# Mutating a minibinder against a bacterial XRE-family regulator

This site on a bacterial transcriptional regulator of the XRE family poses a mixed chemical problem. Its helices present leucine and valine side chains for burial, but acidic groups lie among them, and the neighbouring loops are rich in proline and small polar residues. A binder has to cover the nonpolar surface while leaving the polar groups either a partner or access to water.

Target sequence: MDTSPTRDTGAHLAHNVKQLREARGMSQAQIAKLAGIPRPTWSTLERGDGNPTLSVLLRAAAALQVSLEELVAPPRAAARVYRKGSLTVRRRGRVTVENLLPDPVPGLQLERMHFAPGAGMSGVPHTAGTREYLCCMQGEVQLSAAGDSWTLSEGDVVVFRGDQKHGYRNPGAQPSLAFSVVVLAPG

Starting binder, 86 residues: DDFDDDDSDDDKSEFRERVRGLLWLAKLLYEEVKKKGNEGTGEFLAATDELIKAIRRLARDNGGYDDALFDKLWSKFMKLAKEILS

A model of the two together, with the target as the first chain:
């Protein structure tokens, strides 16, 4: 079976690999060493005219800390505006959680949470080493974690380990708004 | 005159480009599973067939595809491939 990529897929792979490497501030030599593949093999990935093996792709994805799916996805060449109401929303009782990542980004979650007065929800413990940043943008939000609690006012940020049991609540009488950023354990 | 056919055409093109990349990955994964020669690959072959049939239907039918169905089939395919290749 012919396992060569199409020209478009090869170009997408090349762009994504280069962009992700540059975002990490690494040279081709540095990232190739991290991936455990020869530098010329890495250079071919960034040219987009090779026929990489699954082993090479898996090593590259691991070094760049992304999925295979993300490596081959069409890149975004320009900014795109996602208008209010176009992103995925889920409800947890009287808390509305909006996913602010229109496409998955491995190792990252970004959510906007709207709390009715008195509303709360449990957080989901993540893998070990996970860090969470909770920012209160309007009203009040209370974080409960490890037997303690912290109440955030507008503009406050709390940073905590996301791999522990935790929860969020609006202790106030007004609706509140918060953002949550979760950086999942590095590979 | 409120038809938004320009967005529809762009969405189909972006979907086809995404699927093209995923098909390439599917071919690579399938060949690696085939090299393993595992006795337990029957479920994987069935999942591969379902995925390919869904892709062919999406490529030919006018807007009759279900993104959720495709994602479900892809996830099943990837899970089985990873289990065999682990």
């Amino acid at each position: 079976m012919d396992t060569s990529p199409t020209r478009d897929t090869g170009a997408h792979l090349a762009h994504n690999v280069k962009q992700l490497r540059e975002a990490r501030g690494m040279s081709q030599a540095q990232i190739a060493k991290l991936a455990g593949i020869p530098r010329p093999t890495w250079s071919t990935l960034e040219r987009g005219d090779g026929n990489p093996t699954l082993s090479v792709l898996l090593r590259a994805a691991a070094a760049l800390q992304v999925s295979l799916e993300e490596l081959v996805a069409p890149p975004r060449a320009a900014a795109r505006v996602y208008r209010k109401g176009s992103l995925t929303v889920r409800r947890r009782g009287r808390v509305t959680v909006e996913n602010l990542l229109p496409d998955p980004v491995p190792g990252l979650q970004l959510e906007r949470m709207h709390f009715a007065p008195g509303a709360g929800m449990s957080g989901v413990p993540h893998t070990a080493g996970t860090r969470e940043y909770l920012c209160c943008m309007q009203g009040e939000v209370q974080l409960s974690a490890a037997g303690d609690s912290w109440t955030l006012s507008e503009g406050d940020v709390v940073v905590f380990r996301g791999d522990q049991k935790h929860g969020y609540r609006n202790p106030g009488a007004q609706p509140s708004l918060a953002f949550s950023v979760v950086v999942l354990a590095p590979g | 005159d409120d038809f938004d056919d320009d967005d529809s055409d762009d969405d189909k093109s972006e979907f086809r480009e995404r699927v093209r990349g995923l098909l390439w990955l599917a071919k690579l994964l399938y060949e690696e599973v085939k090299k393993k020669g595992n006795e337990g690959t029957g479920e994987f072959l069935a999942a591969t067939d379902e995925l390919i049939k869904a892709i062919r239907r999406l490529a030919r039918d006018n807007g009759g595809y279900d993104d959720a169905l495709f994602d479900k089939l892809w996830s099943k395919f990837m899970k089985l491939a990873k289990e065999i290749l682990s």

Every verdict on binding comes from a predicted interface, so structures and outcomes alike are computed, not measured.

Target residues are labelled as such, and all others belong to the binder. At the start, binder helix 1 supplies most of the interface. W24 sits among target P5, T9, L13, P52, L57 and V72, L25 meets target L68 and V72, and L28, L29 and E32 gather around target L54. E14 and R20 form salt bridges with target R80 and D8, respectively. From helix 3, W74 hydrogen-bonds to target E69. A script chooses the mutations and applies them to the current lead, the best design so far.

## W24->I

W24->I, in helix 1, gives a large predicted loss. Tryptophan spans a broad patch of the target and hydrogen-bonds to the backbone of target T3, whereas the isoleucine mutant has no reliable placement. A compact, branched side chain is probably a poor substitute for a flat aromatic surface here. The starting design remains the current lead.

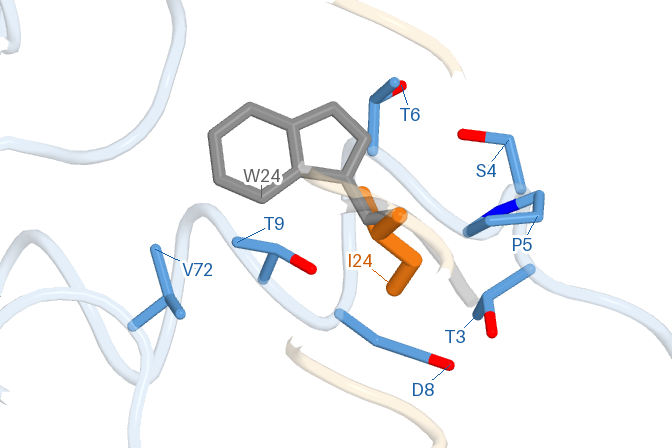
W24->I near target T3, P5, T9 and V72, with the old side chain gray, the new one orange and target residues blue. Dashes in these pictures mark polar contacts in a single prediction; some don't hold up in repeat predictions, and the text doesn't count them.

## E14->M, G21->I, L29->N, E32->R

Together, these helix 1 mutations are expected to hurt badly. They remove the charge that pairs with target R80, add bulk where G21 grazes target T9 and V72, and change two neighbours of target L54. The model cannot settle on a complex. Crowding at position 21 and lost nonpolar cover at 29 are both plausible causes, but neither is isolated.

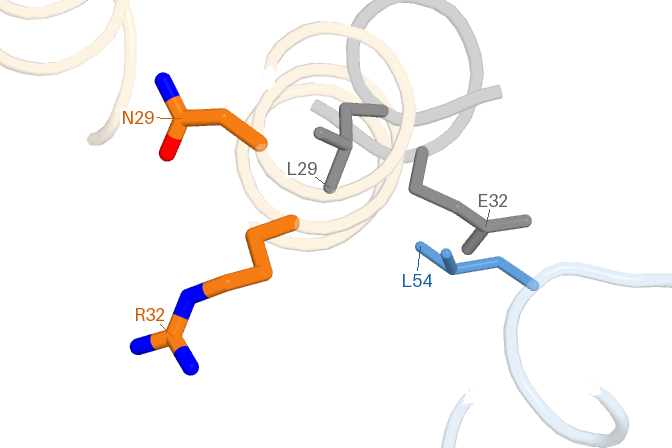
E32->R and L29->N beside target L54.

## E14->I, L22->I, Y30->F, E32->R

This mutant is much less likely to bind, by the model. In the current lead, E14 pairs with target R80, L22 rests against target E69, Y30 brushes target M1 and E32 lies against target L54. The changes at 22 and 30 look conservative, while the others remove one negative charge and reverse another. With no dependable structure, the contacts cannot show which matters.

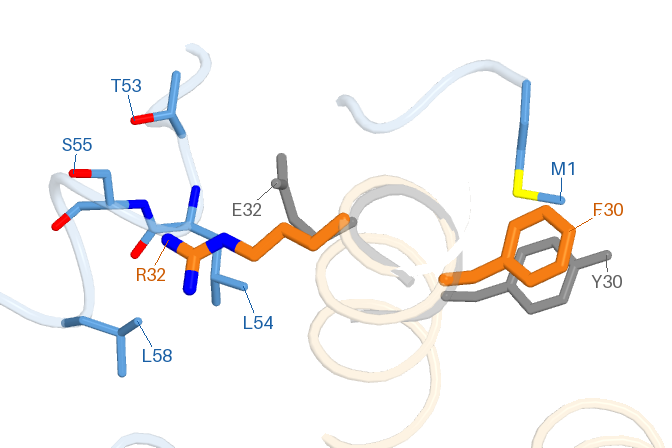
E32->R and Y30->F with target M1, T53, L54 and S55.

## E17->R, L28->A, E31->K, E32->M

These changes are predicted to weaken binding sharply. E17 lies near the like charge of target D8, so arginine looks attractive on paper. However, alanine cuts back the leucine touching target T3 and L54, and the glutamates against target M1 and L54 are replaced too. No convincing complex emerges, so any electrostatic relief is apparently outweighed.

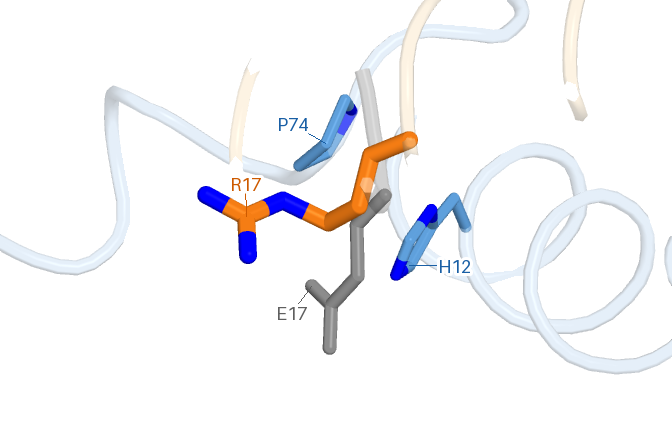
E17->R next to target H12 and P74.

## E17->A, L25->F, L28->V, E32->M

A large predicted loss follows from this set. Alanine shortens the side chain lying against target H12 and P74, and the other mutations reshape the surface facing target L54, L68 and V72. Those replacements are all hydrophobic, yet the binder's position becomes uncertain. Shape may be the issue, since phenylalanine is bulkier than leucine and valine has less reach.

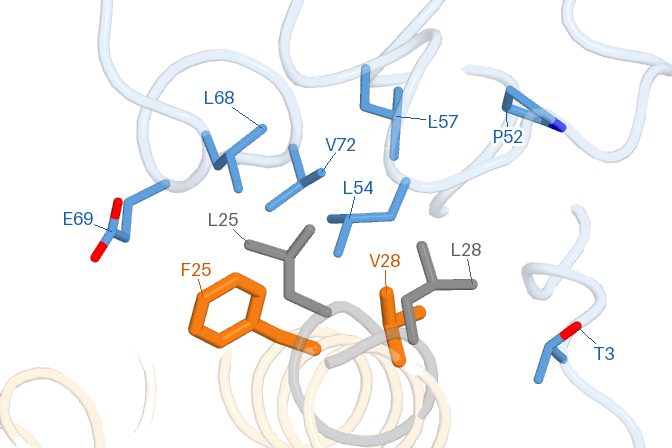
L25->F and L28->V among target T3, L54, L68 and V72.

## E17->K, R18->E, G21->N, Y30->A

The combination is expected to hurt. N21 makes new hydrogen bonds to target T9, H12 and the backbone of V72, where glycine had only glancing contact. Positions 17 and 18 still touch target P74, but 17 leaves target H12, W24 loses target L13, and positions 27 and 30 lose target M1. New hydrogen bonds do not guarantee a gain, perhaps because they must repay the cost of shedding water and disturbing nearby packing.

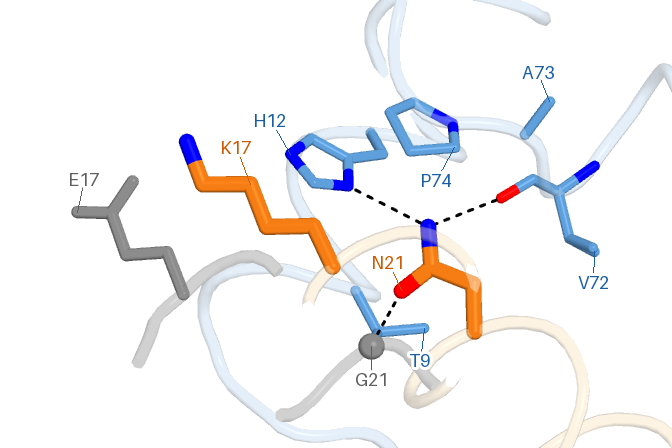
G21->N and E17->K with target T9, H12, V72 and P74.

## E14->D, E17->R, K27->I, Y30->A

By the model, this mutant is far less likely to bind. The binder shifts, with D14 bridging to target R76 as well as R80, R18 pairing with target E69, and position 27 moving from target M1 to P5. Meanwhile, R17 lacks the contact with target H12, R20 loses its bridge to target D8, and W24 loses its hydrogen bond to target T3. The added salt bridges seem unable to compensate for the altered fit.

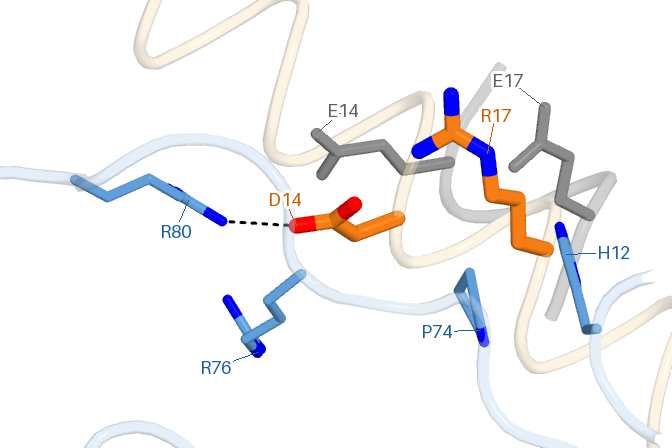
E17->R and E14->D near target H12, P74, R76 and R80.

## R20->M, G21->P, L22->I, L25->A

These mutations bring a steep predicted loss. The binder adopts a different arrangement, in which M20 touches target P5 and cannot pair with target D8, while I22 has no lasting contact. A25 only skims target L54 and L68, where leucine sat firmly against target L68 and V72. Proline may also distort helix 1, because it lacks the backbone NH used in helical hydrogen bonding.

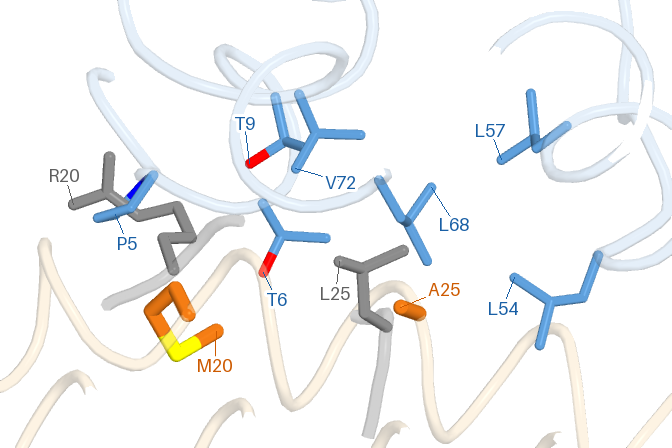
L25->A and R20->M with target P5, T6, L54, L68 and V72.

## R60->A

R60->A leaves predicted binding essentially unchanged. Neither side chain at this loop position makes a persistent contact with the target, which fits the neutral result. The mutation is not carried forward.

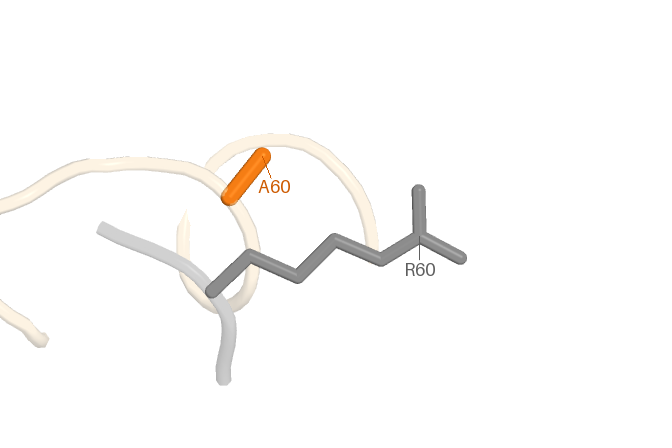
R60->A, with no target residue close enough to draw.

## R18->Y, W24->V, E31->L, E32->F

This set is predicted to weaken binding greatly. It places more hydrophobic side chains at positions that touch target P74, M1 and L54, but shrinks the central tryptophan to valine. The model finds no trustworthy arrangement. The resemblance to W24->I suggests that the missing ring contributes, and that nonpolar surface added elsewhere does not replace it.

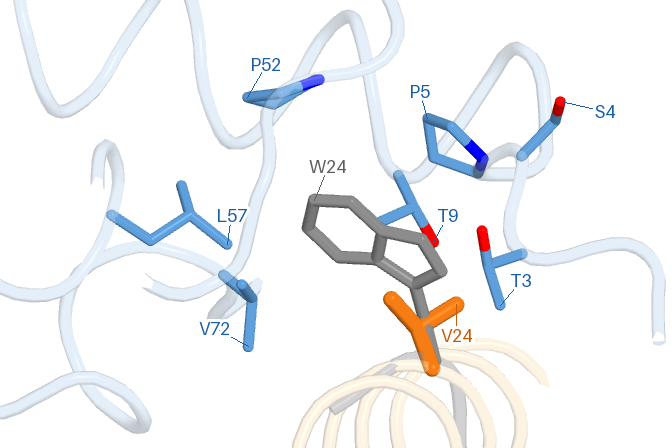
W24->V amid target T3, P5, T9, P52, L57 and V72.

## D67->E

D67->E, in helix 3, gives a predicted gain. Glutamate keeps the charge and adds one methylene group, and neither residue has a stable contact with the target. Elsewhere, R20 loses its salt bridge to target D8. The contacts do not explain the improvement. This mutant becomes the current lead, carrying E67 forward.

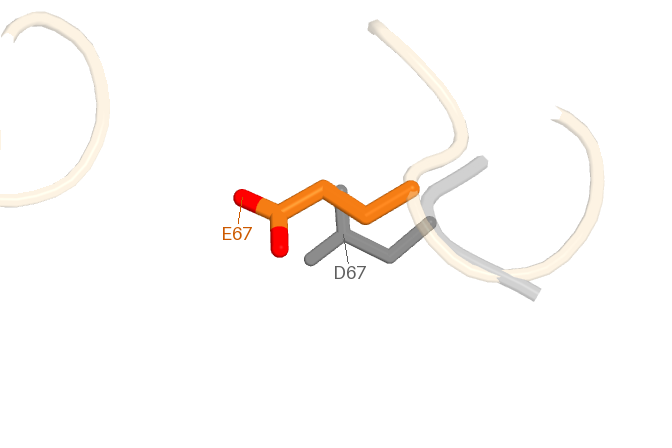
D67->E, with no target residue near enough to show.

## L29->R

On its own, L29->R is expected to hurt severely. L29 in helix 1 lies against target L54, and with arginine the binder can no longer be placed reliably. The likely reason is that a long, charged side chain is costly to bury where two leucines met. The current lead keeps L29.

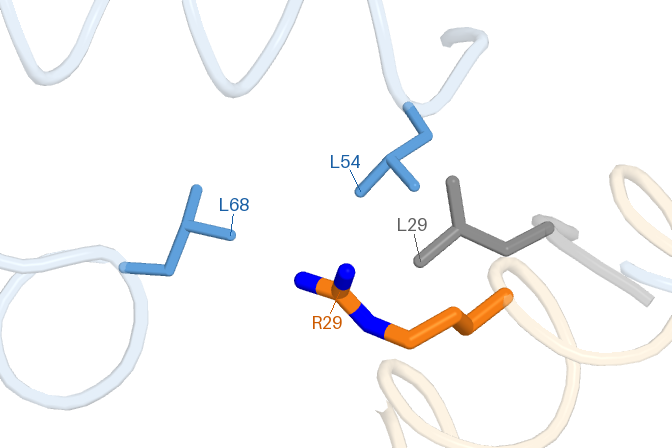
L29->R beside target L54 and L68.

## D10->R, L22->V, L28->M, E31->F

The model makes this mutant less likely to bind. Position 10 stays out of contact, and V22 gives up target E69 for a light touch on target V72. M28 reaches target L57 in place of T3 and L54. F31 only grazes target T3, and both it and K27 lack the former contact with target M1. Thinner coverage of the target's N-terminus and L54 may account for the loss.

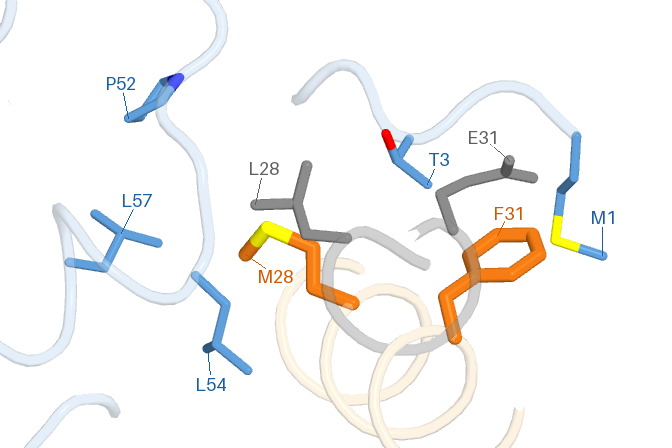
L28->M and E31->F with target M1, T3, L54 and L57.

## D4->Y, R18->S, W24->I, E31->L

Here the predicted loss is large. D4 is a loop residue without steady target contact, while R18 and E31 touch target P74 and M1, respectively. The mutant yields no credible complex for comparison. W24->I did similar damage alone in the starting design, so it is the leading suspect.

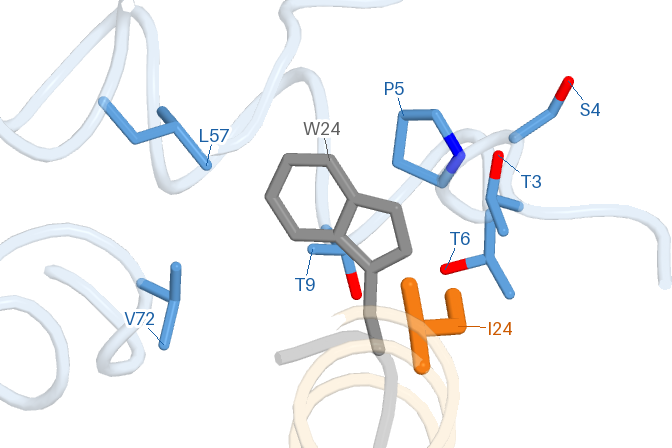
W24->I near target T3, P5, T9, L57 and V72.

## D4->N, L25->F, Y30->L, E31->G

Binding is predicted to weaken drastically with these mutations. Y30 and E31 both touch target M1 in the current lead, and glycine removes a side chain while tending to loosen a helix. L25->F again appears in a mutant whose placement is unresolved. The space by target L68 and V72 may not suit a ring, although that mutation is not tested alone.

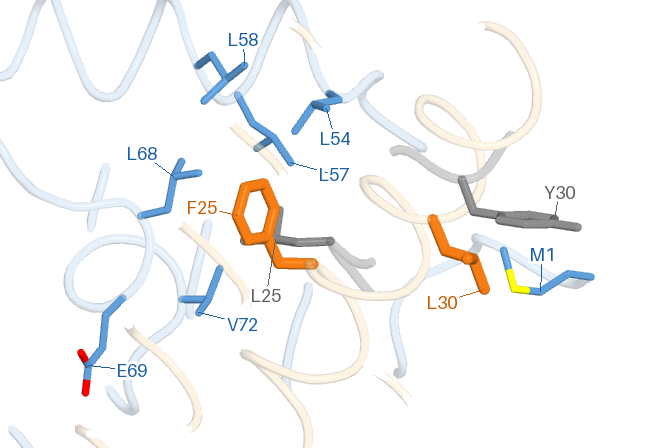
L25->F and Y30->L with target M1, L54, L68 and V72.

## D6->P, R20->Q, W24->Y, M78->D

These mutations together are predicted to strengthen binding. The binder shifts, and Y24 lies along target T3, S4, P5 and T9, giving up tryptophan's backbone hydrogen bond and its reach to target L13, P52, L57 and V72. Q20 keeps the contact with target T6. Loop position 6 stays out of contact, and position 78 in helix 3 loses its faint touch on target E69.

Elsewhere, K27 gains target T3 and E31 hydrogen-bonds to the backbone of target M1. Against that, target E69 loses its contact with L22 and its hydrogen bond with W74, and E17 comes near the like charge of target D8. A smaller aromatic ring may let helix 1 settle against the target's N-terminal segment, but no single mutation can take the credit. All four pass into the current lead.

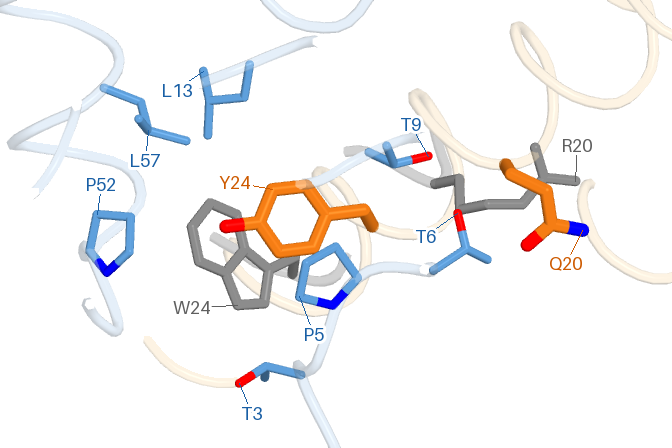
W24->Y and R20->Q among target T3, P5, T6 and T9.

## E14->Q, E17->K, K27->R, E32->D

This group is expected to hurt. K27 touches target M1 and T3 and hydrogen-bonds to the backbone of target D2, whereas R27 merely brushes target T6. The shorter D32 keeps a backbone hydrogen bond to target L54 but loses the one to target S55. K17 leaves target H12, and position 14 stays marginal. D7 gains a salt bridge to target R80, apparently too little to compensate. Side-chain length and shape may matter at 27 and 32 even when charge is preserved. The mutations are dropped.

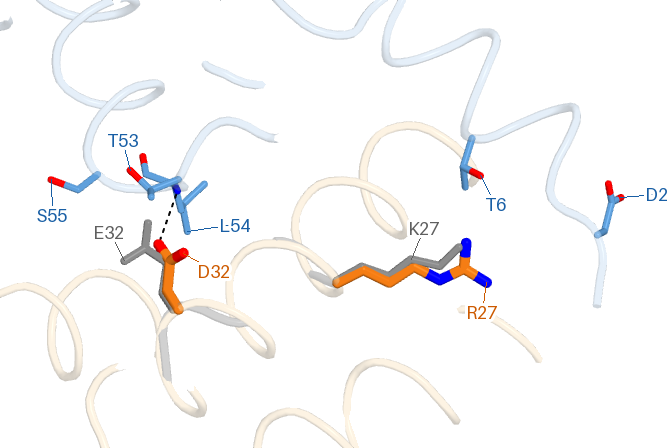
E32->D and K27->R with target D2, T6, T53, L54 and S55.

## The resulting design

The best design overall carries D6->P, R20->Q, W24->Y, D67->E and M78->D. By the model, it is more likely to bind than the start, and its interface is confidently predicted.

Final sequence: DDFDDPDSDDDKSEFRERVQGLLYLAKLLYEEVKKKGNEGTGEFLAATDELIKAIRRLARDNGGYDEALFDKLWSKFDKLAKEILS

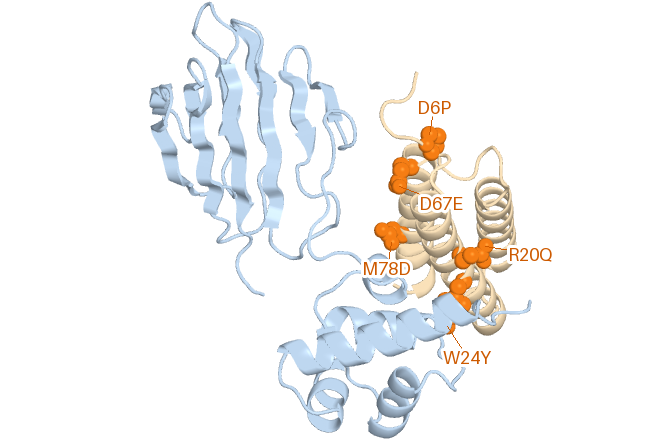
The whole final complex, with the target pale blue, the binder pale orange and side chains that differ from the start as orange spheres.

## What this target wants from a binder

The predictions favor a helix with an aromatic residue at position 24, facing target P5 and T9. Tryptophan and tyrosine both serve, while every mutant with isoleucine or valine there suffers a large predicted loss. Beside it, they favor leucines at 25, 28 and 29 to cover target L54, L68 and V72, with W74, F77 and L85 of helix 3 adding nonpolar contact.

Around this core, the favored design uses long polar side chains to reach the target backbone: K27 to target D2, E31 to target M1, and E32 to target L54 and S55. Y30 and I52 also cover target M1. Toward the other end of helix 1, Q20 meets target T6, E17 and R18 rest against target P74, and R18 pairs with target E69.

The clearest things to avoid, each seen in a single mutation, are a branched aliphatic residue at 24 and arginine at 29. Combined mutations also argue, less firmly, against resizing L25 or L28, replacing G21 or E32, and putting a positive charge at 17. Extra salt bridges and hydrogen bonds bring no predicted gain in the mutants that also give up their packing against target M1.